Student: A histidine on one of the target's helices catches my eye, because the starting binder lays several side chains around it. The target is a DUF5655 domain-containing protein from Acidobacteriota, possibly just one domain of it, and the binder is a 66-residue minibinder.

Target: MAQKTSGEFEKEFVDGIKATTGKDLGGWMKVLDGFGSKKRPEVIARLKSEHGFGHMNAAMLAAIHANGGKLVYQSTDNLLDTQFAKAEAMRPLFDELVAFIKKNIPNATVLPKKTYVSILDNREFAAVNIKAKELRVGLDLGDRPFDETIEKAKLSGPMPRISHMFVLTDAKQLDKKIAEAVKESYSRCH

Starting binder: SELLEALKNDVFANFFNNVMEIADPGMTFEDLKKDFESYKKQVGSTPEVKESALKEMYKYVKKELQ

Modelled complex:
Amino acid sequence: MAQKTSGEFEKEFVDGIKATTGKDLGGWMKVLDGFGSKKRPEVIARLKSEHGFGHMNAAMLAAIHANGGKLVYQSTDNLLDTQFAKAEAMRPLFDELVAFIKKNIPNATVLPKKTYVSILDNREFAAVNIKAKELRVGLDLGDRPFDETIEKAKLSGPMPRISHMFVLTDAKQLDKKIAEAVKESYSRCH
Amino acid sequence: SELLEALKNDVFANFFNNVMEIADPGMTFEDLKKDFESYKKQVGSTPEVKESALKEMYKYVKKELQ
């Protein structure tokens, strides 16, 4: 059973919104325009109390409205660009990391999220925090002992399975030891 | 932890990931429970998830969204 992304849930919500609520997306944008307030918590609360939305659907509709009526979660390029805004010099190193991971795990998919980059094949097996002068690359290695290269994860974002990390500043660090660790993380997730 | 155990279920893990992407700091635990029930209905799956795992999820979400 394929995992549904936030973009897929957004699409399903928007595609079905007329059938489930009686108004299409454009109609809902006019309703939200009529609220007067653009404060996200107030919009969400009114959608829930006045129109019976669940919290997730209210939050999603409010986000689309704040985005000028355009879909939010299917635009992963915008999420990635935002993460590089103060780390533009790290793009080449990030590209080398992705190429290295895909070489070792051909089915790997890169999914930019709000605060980090997920790397998955159905399940997340690596996670990236983009910093101004380094990448922190998280792995799910369970109880594997820490060492000077693969240390305890110190990462930001909702990645509760990620237990270990390595700090990448130079593509030469992407060696056989790192390849083995990536493959082990992948194996643990599958 | 009960959260990590529940995350072994793919349906629950997917719900968790979507909540972390979409939800805002104003979400209550009751909101989370209602959304999980709606999510299970939407995907046609009824995984066994303890309320205590949902409470751990709620605490995790609130901490991360601050």

Tutor: That is the target's His55, which meets the binder's Asp24, Met27, Asp31 and Asp35. All the structures and binding effects we discuss are computed, not measured. Each round edits the parent, meaning the best design so far.

Student: The first edit is arginine in place of Leu7, which rests against target Pro160 from the binder's first helix. What happens?

Tutor: Predicted affinity is higher, and this becomes the parent. Arg7 still lies against Pro160. Its long stem may replace leucine's nonpolar surface while its charged tip reaches water, though the contacts show no clear cause.

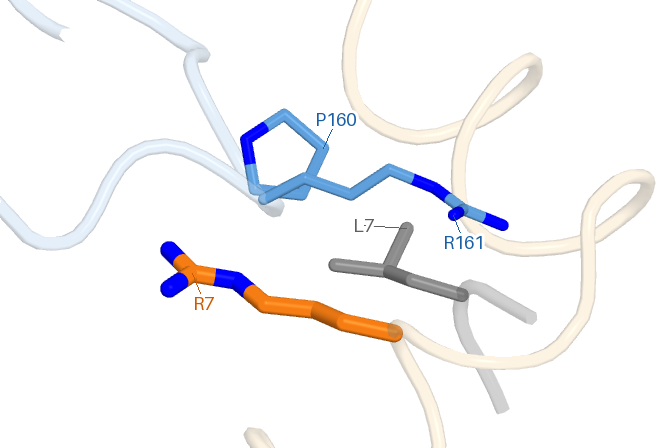
Arginine in place of Leu7 beside target Pro160 and Arg161, with the old side chain gray, the new one orange and target residues blue. Each close-up shows one of several predicted models, with close polar atoms joined by dashes; the text goes by what most predictions agree on, which may be fewer bonds.

Student: Next is glycine in place of Asp24, a loop residue that touches target Ile44 and hydrogen-bonds through its backbone to His55.

Tutor: The modelled interaction gets much stronger, so Gly24 carries forward. It only grazes His55, but the binder's Ala23 now makes a backbone hydrogen bond to that histidine, and Pro25 meets target Pro41. Glycine's flexibility probably lets the loop settle, and it spares Ile44 a charged neighbor.

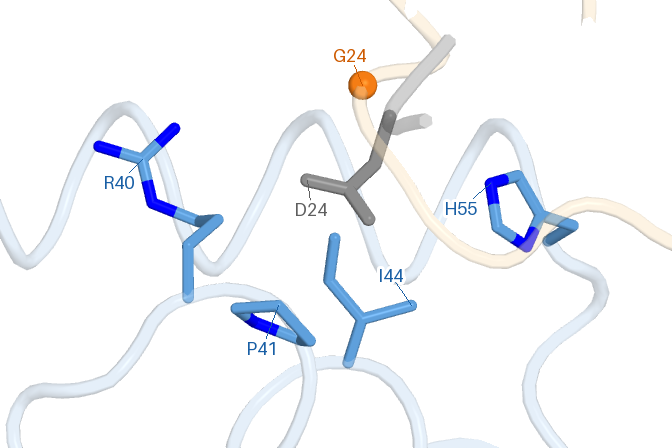
Glycine in place of Asp24, near target Pro41, Ile44 and His55.

Student: What about aspartate in place of Asn9, a loop residue with no lasting target contact?

Tutor: The prediction is essentially unchanged, and the parent stays. Asp9 finds no partner either.

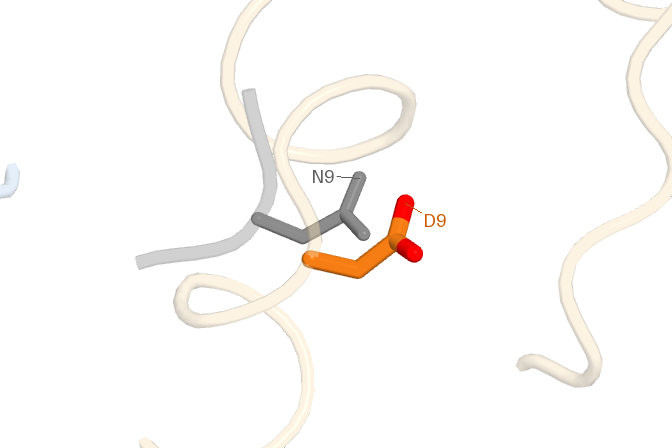
Aspartate in place of Asn9, with no target residue close enough to draw.

Student: In the binder's third helix, Asp31 forms a salt bridge with target Lys48 and touches His55. How does glutamate in place of Asp31 fare?

Tutor: It comes out behind in the prediction. Glu31 keeps both contacts, while binder Asn14 stops packing against target Lys4. The cause is unclear, but a longer, floppier side chain may pay more to hold the same salt bridge.

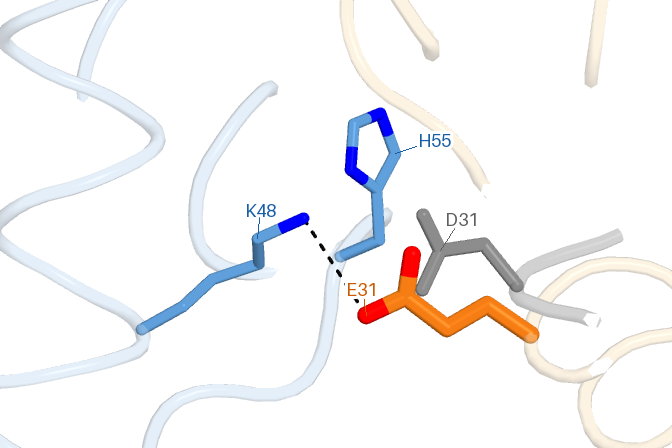
Glutamate in place of Asp31, with target Lys48 and His55.

Student: Now tryptophan in place of Asn18, which hydrogen-bonds from the second helix to the backbone of target Lys4 and Ser6.

Tutor: That scores below the parent. Trp18 leans on target Met56 instead, both hydrogen bonds go, and binder Asn14 no longer packs against target Gln3 and Lys4. The large ring seems to fit poorly beside the target's N-terminal stretch.

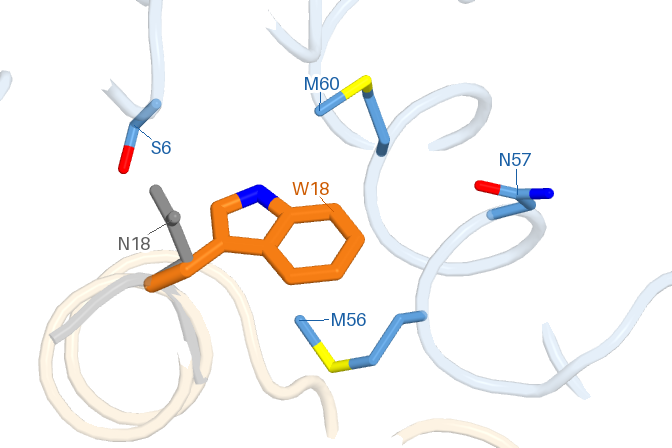
Tryptophan in place of Asn18 near target Ser6 and Met56, with the old binder laid onto the new pose.

Student: This round combines leucine in place of Asn18, glutamate in place of Asp35 and glutamine in place of Glu64. Asn18 has those backbone bonds, Asp35 touches target Met56 and bonds to its backbone, and Glu64 has no steady contact.

Tutor: The trio comes out ahead in the prediction and becomes the parent. Leu18 nestles against target Lys4, Thr5, Ser6 and Phe9. Glu35 bonds to the backbone of both His55 and Met56, while Gln64 stays clear. A compact nonpolar group plausibly suits Phe9, and a carboxylate suits backbone amides at the start of a helix, but no single edit can take the credit.

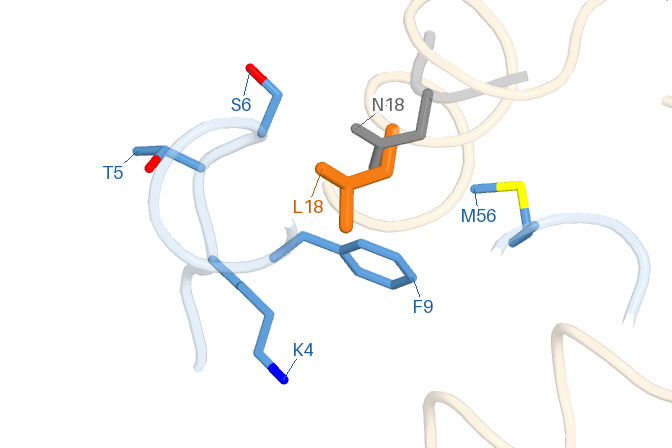
Leucine in place of Asn18, among target Lys4, Thr5, Ser6, Phe9 and Met56.

Student: Ala23 ends the second helix, with its backbone bonded to target His55. What does isoleucine in place of Ala23 do?

Tutor: The modelled interaction gets weaker. Ile23 just brushes target His55 and Ala59, and the backbone bond shifts to binder Gly24. A branched side chain probably crowds this close approach.

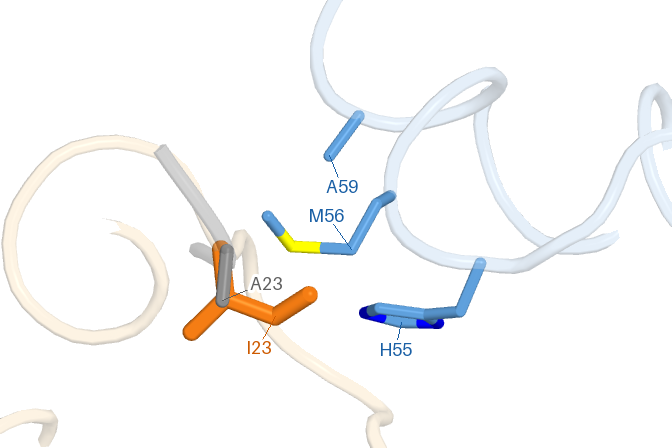
Isoleucine in place of Ala23, with target His55, Met56 and Ala59.

Student: And valine in place of Pro47, in a loop that makes no steady contact there?

Tutor: It scores about level with the parent, which is kept. Val47 also stays off the interface.

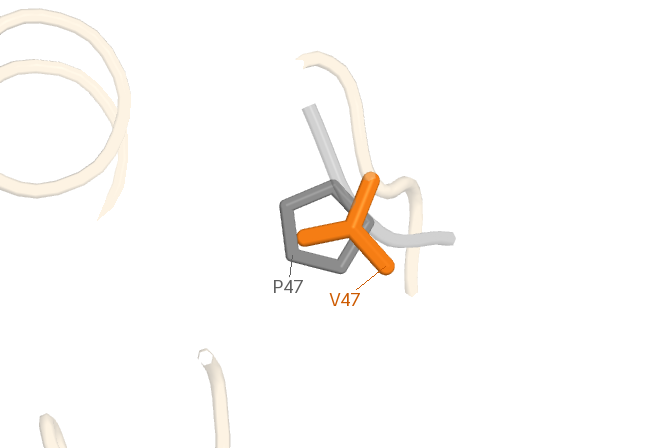
Valine in place of Pro47, with no target residue near enough to show.

Student: Now phenylalanine in place of Leu3, tryptophan in place of Asp10 and tyrosine in place of Leu18. Leu3 has no steady contact, Asp10 forms a salt bridge with target Arg123, and Leu18 sits against target Lys4, Thr5, Ser6 and Phe9.

Tutor: Predicted affinity is lower. Phe3 finds no partner, and Trp10 lies against target Arg123, Arg161 and Cys189 without the salt bridge. Tyr18 touches Phe9 and Met56 but leaves the N-terminal residues. That echoes Trp18, although the lost charge pair could matter as much.

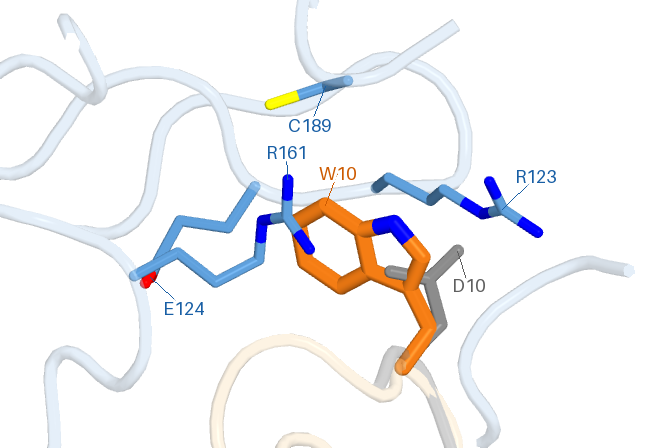
Tryptophan in place of Asp10 near target Arg123, Arg161 and Cys189, with the old binder laid onto the new pose.

Student: In this parent, Arg7 touches target Pro160 and Arg161. What about glutamate in place of Arg7?

Tutor: This one falls behind in the prediction. Glu7 keeps Arg161 and makes a backbone hydrogen bond to target Arg123, but loses Pro160. An acid looks attractive near arginines, yet covering the proline may count for more, and target Glu124 nearby could repel it.

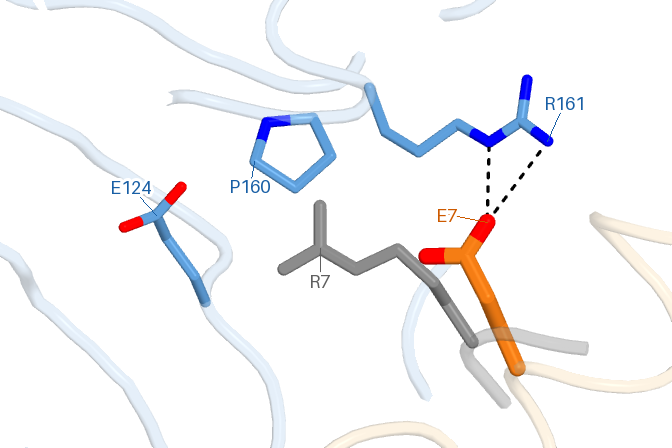
Glutamate in place of Arg7, with target Glu124, Pro160 and Arg161.

Student: Next comes serine in place of Met27, a loop residue lying against target His55.

Tutor: It scores below the parent. Ser27 still touches His55, but binder Pro25 loses target Ile44. Methionine's longer side chain probably covers the ring better and supports the loop.

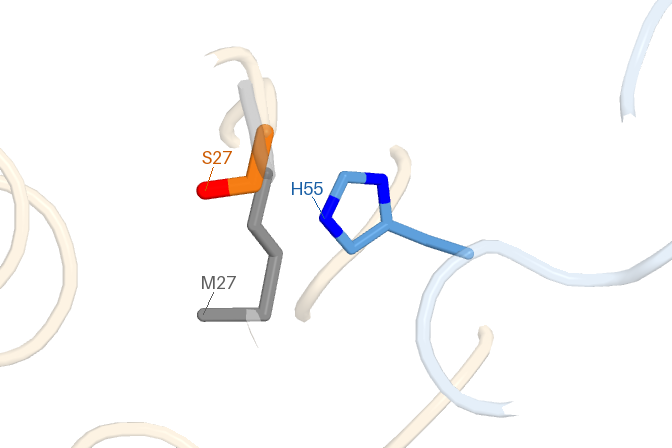
Serine in place of Met27, beside target His55.

Student: Take glutamate in place of Pro25, leucine in place of Gln42 and tyrosine in place of Val61. Pro25 touches target Arg40, Pro41 and Ile44, Gln42 hydrogen-bonds to target Lys4, and Val61 has no regular partner.

Tutor: Predicted affinity barely moves, so the parent stands. Glu25 keeps only Pro41, Leu42 rests on target Lys4 and Phe9, and Tyr61 stays clear. Gains and losses may cancel, or each may be small.

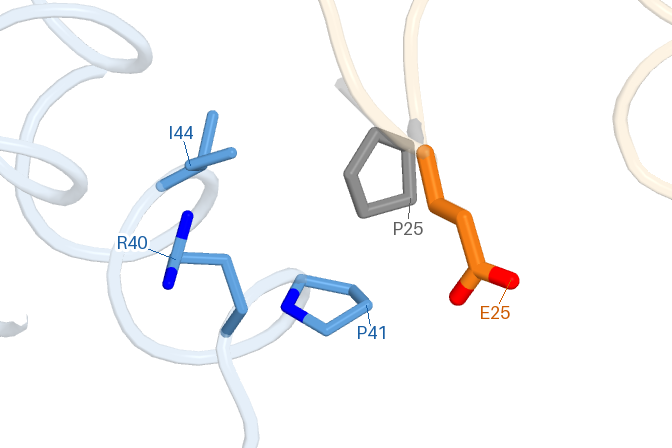
Glutamate in place of Pro25, with target Arg40, Pro41 and Ile44.

Student: What about phenylalanine in place of Ala23, the residue whose backbone bonds to target His55?

Tutor: The modelled interaction weakens. Phe23 makes no steady target contact, and the backbone bond again passes to Gly24. With isoleucine behaving similarly, this spot appears to have little spare room.

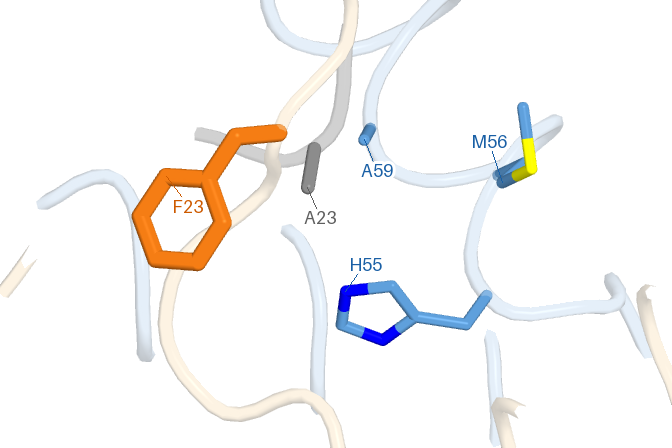
Phenylalanine in place of Ala23, near target His55, Met56 and Ala59.

Student: Then serine in place of Asn9, aspartate in place of Glu21 and histidine in place of Tyr60. Asn9 has no partner, and Tyr60 skims target Gly157 and Pro160. Glu21 hydrogen-bonds to target Ser6, makes a backbone bond to Tyr73 and touches Lys113.

Tutor: The prediction is about even, and the edits are not kept. Asp21 retains both bonds but not the Lys113 contact, while Ser9 and His60 make no steady contact. The shorter acid seems able to do the main job.

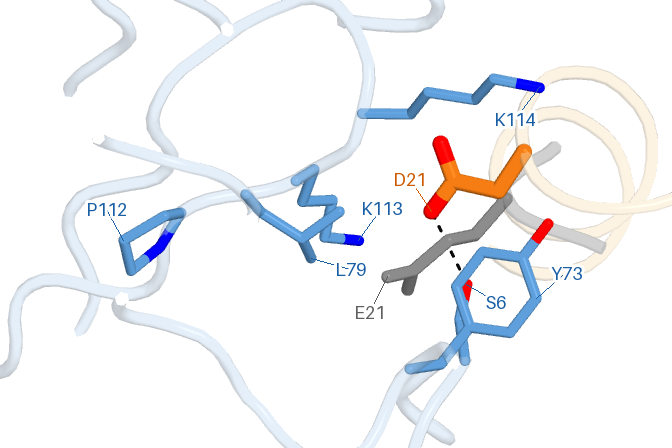
Aspartate in place of Glu21, with target Ser6, Tyr73 and Lys113.

Student: Consider lysine in place of Arg7, phenylalanine in place of Pro25 and alanine in place of Met27. The old residues touch the target at Pro160 and Arg161, at Arg40, Pro41 and Ile44, and at His55, respectively.

Tutor: Together they come out behind in the prediction. Lys7 keeps only Pro160, Phe25 only Pro41, and Ala27 still meets His55. Shrinking Met27 is a suspect, given the serine result, but the effects cannot be separated.

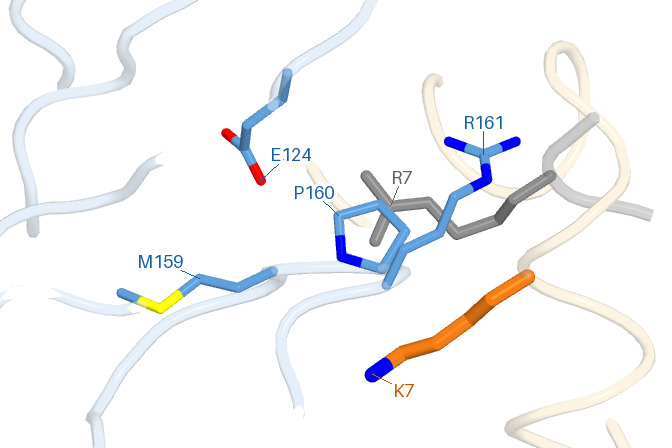
Lysine in place of Arg7, with target Pro160 and Arg161.

Student: How about methionine in place of Phe16, which rests on target Pro160 from the second helix?

Tutor: Predicted affinity is much the same, and the parent remains. Met16 has no steady target contact, so the ring's touch on Pro160 may contribute little.

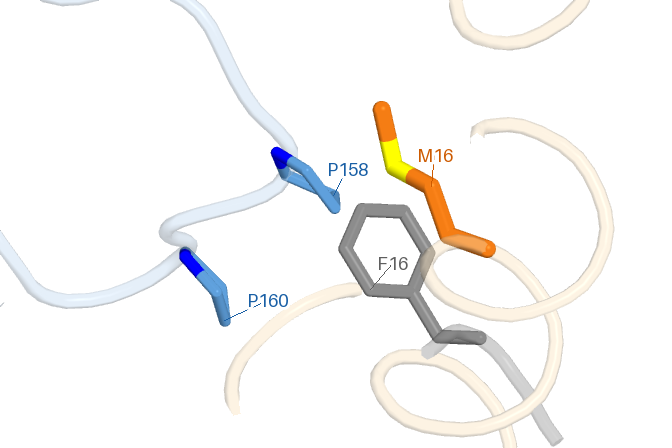
Methionine in place of Phe16, near target Pro158 and Pro160.

Student: Which design is best overall?

Tutor: The one carrying Arg7, Leu18, Gly24, Glu35 and Gln64. It scores far above the start, with a confidently predicted interface.

Final binder: SELLEARKNDVFANFFNLVMEIAGPGMTFEDLKKEFESYKKQVGSTPEVKESALKEMYKYVKKQLQ

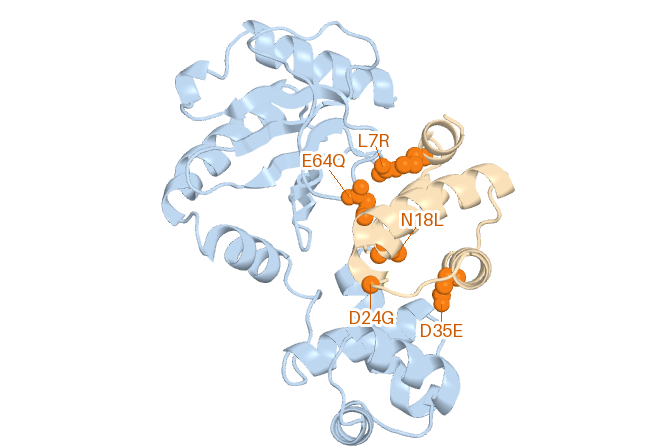
The final complex, with the target pale blue, the binder pale orange and side chains that differ from the start as orange spheres.

Student: So what does this target want from a binder?

Tutor: The predictions favor a close fit around target His55: small alanine at binder position 23, glycine at 24, methionine at 27, and aspartate at 31 pairing with target Lys48. They also favor arginine at 7, over target Pro160.

Leucine at 18 against target Phe9 and glutamate at 35 against the His55 and Met56 backbone are favored as part of a combined edit. The modelled interface also uses binder Asp10 against target Arg123, and nonpolar Val19 and Ile22 against target Met56, though none was edited alone.

Binder positions 9, 16 and 47 tolerate the substitutions tried. The predictions argue against bulk at 23, large aromatic rings at 18, glutamate at 7 or 31, and a small side chain at 27.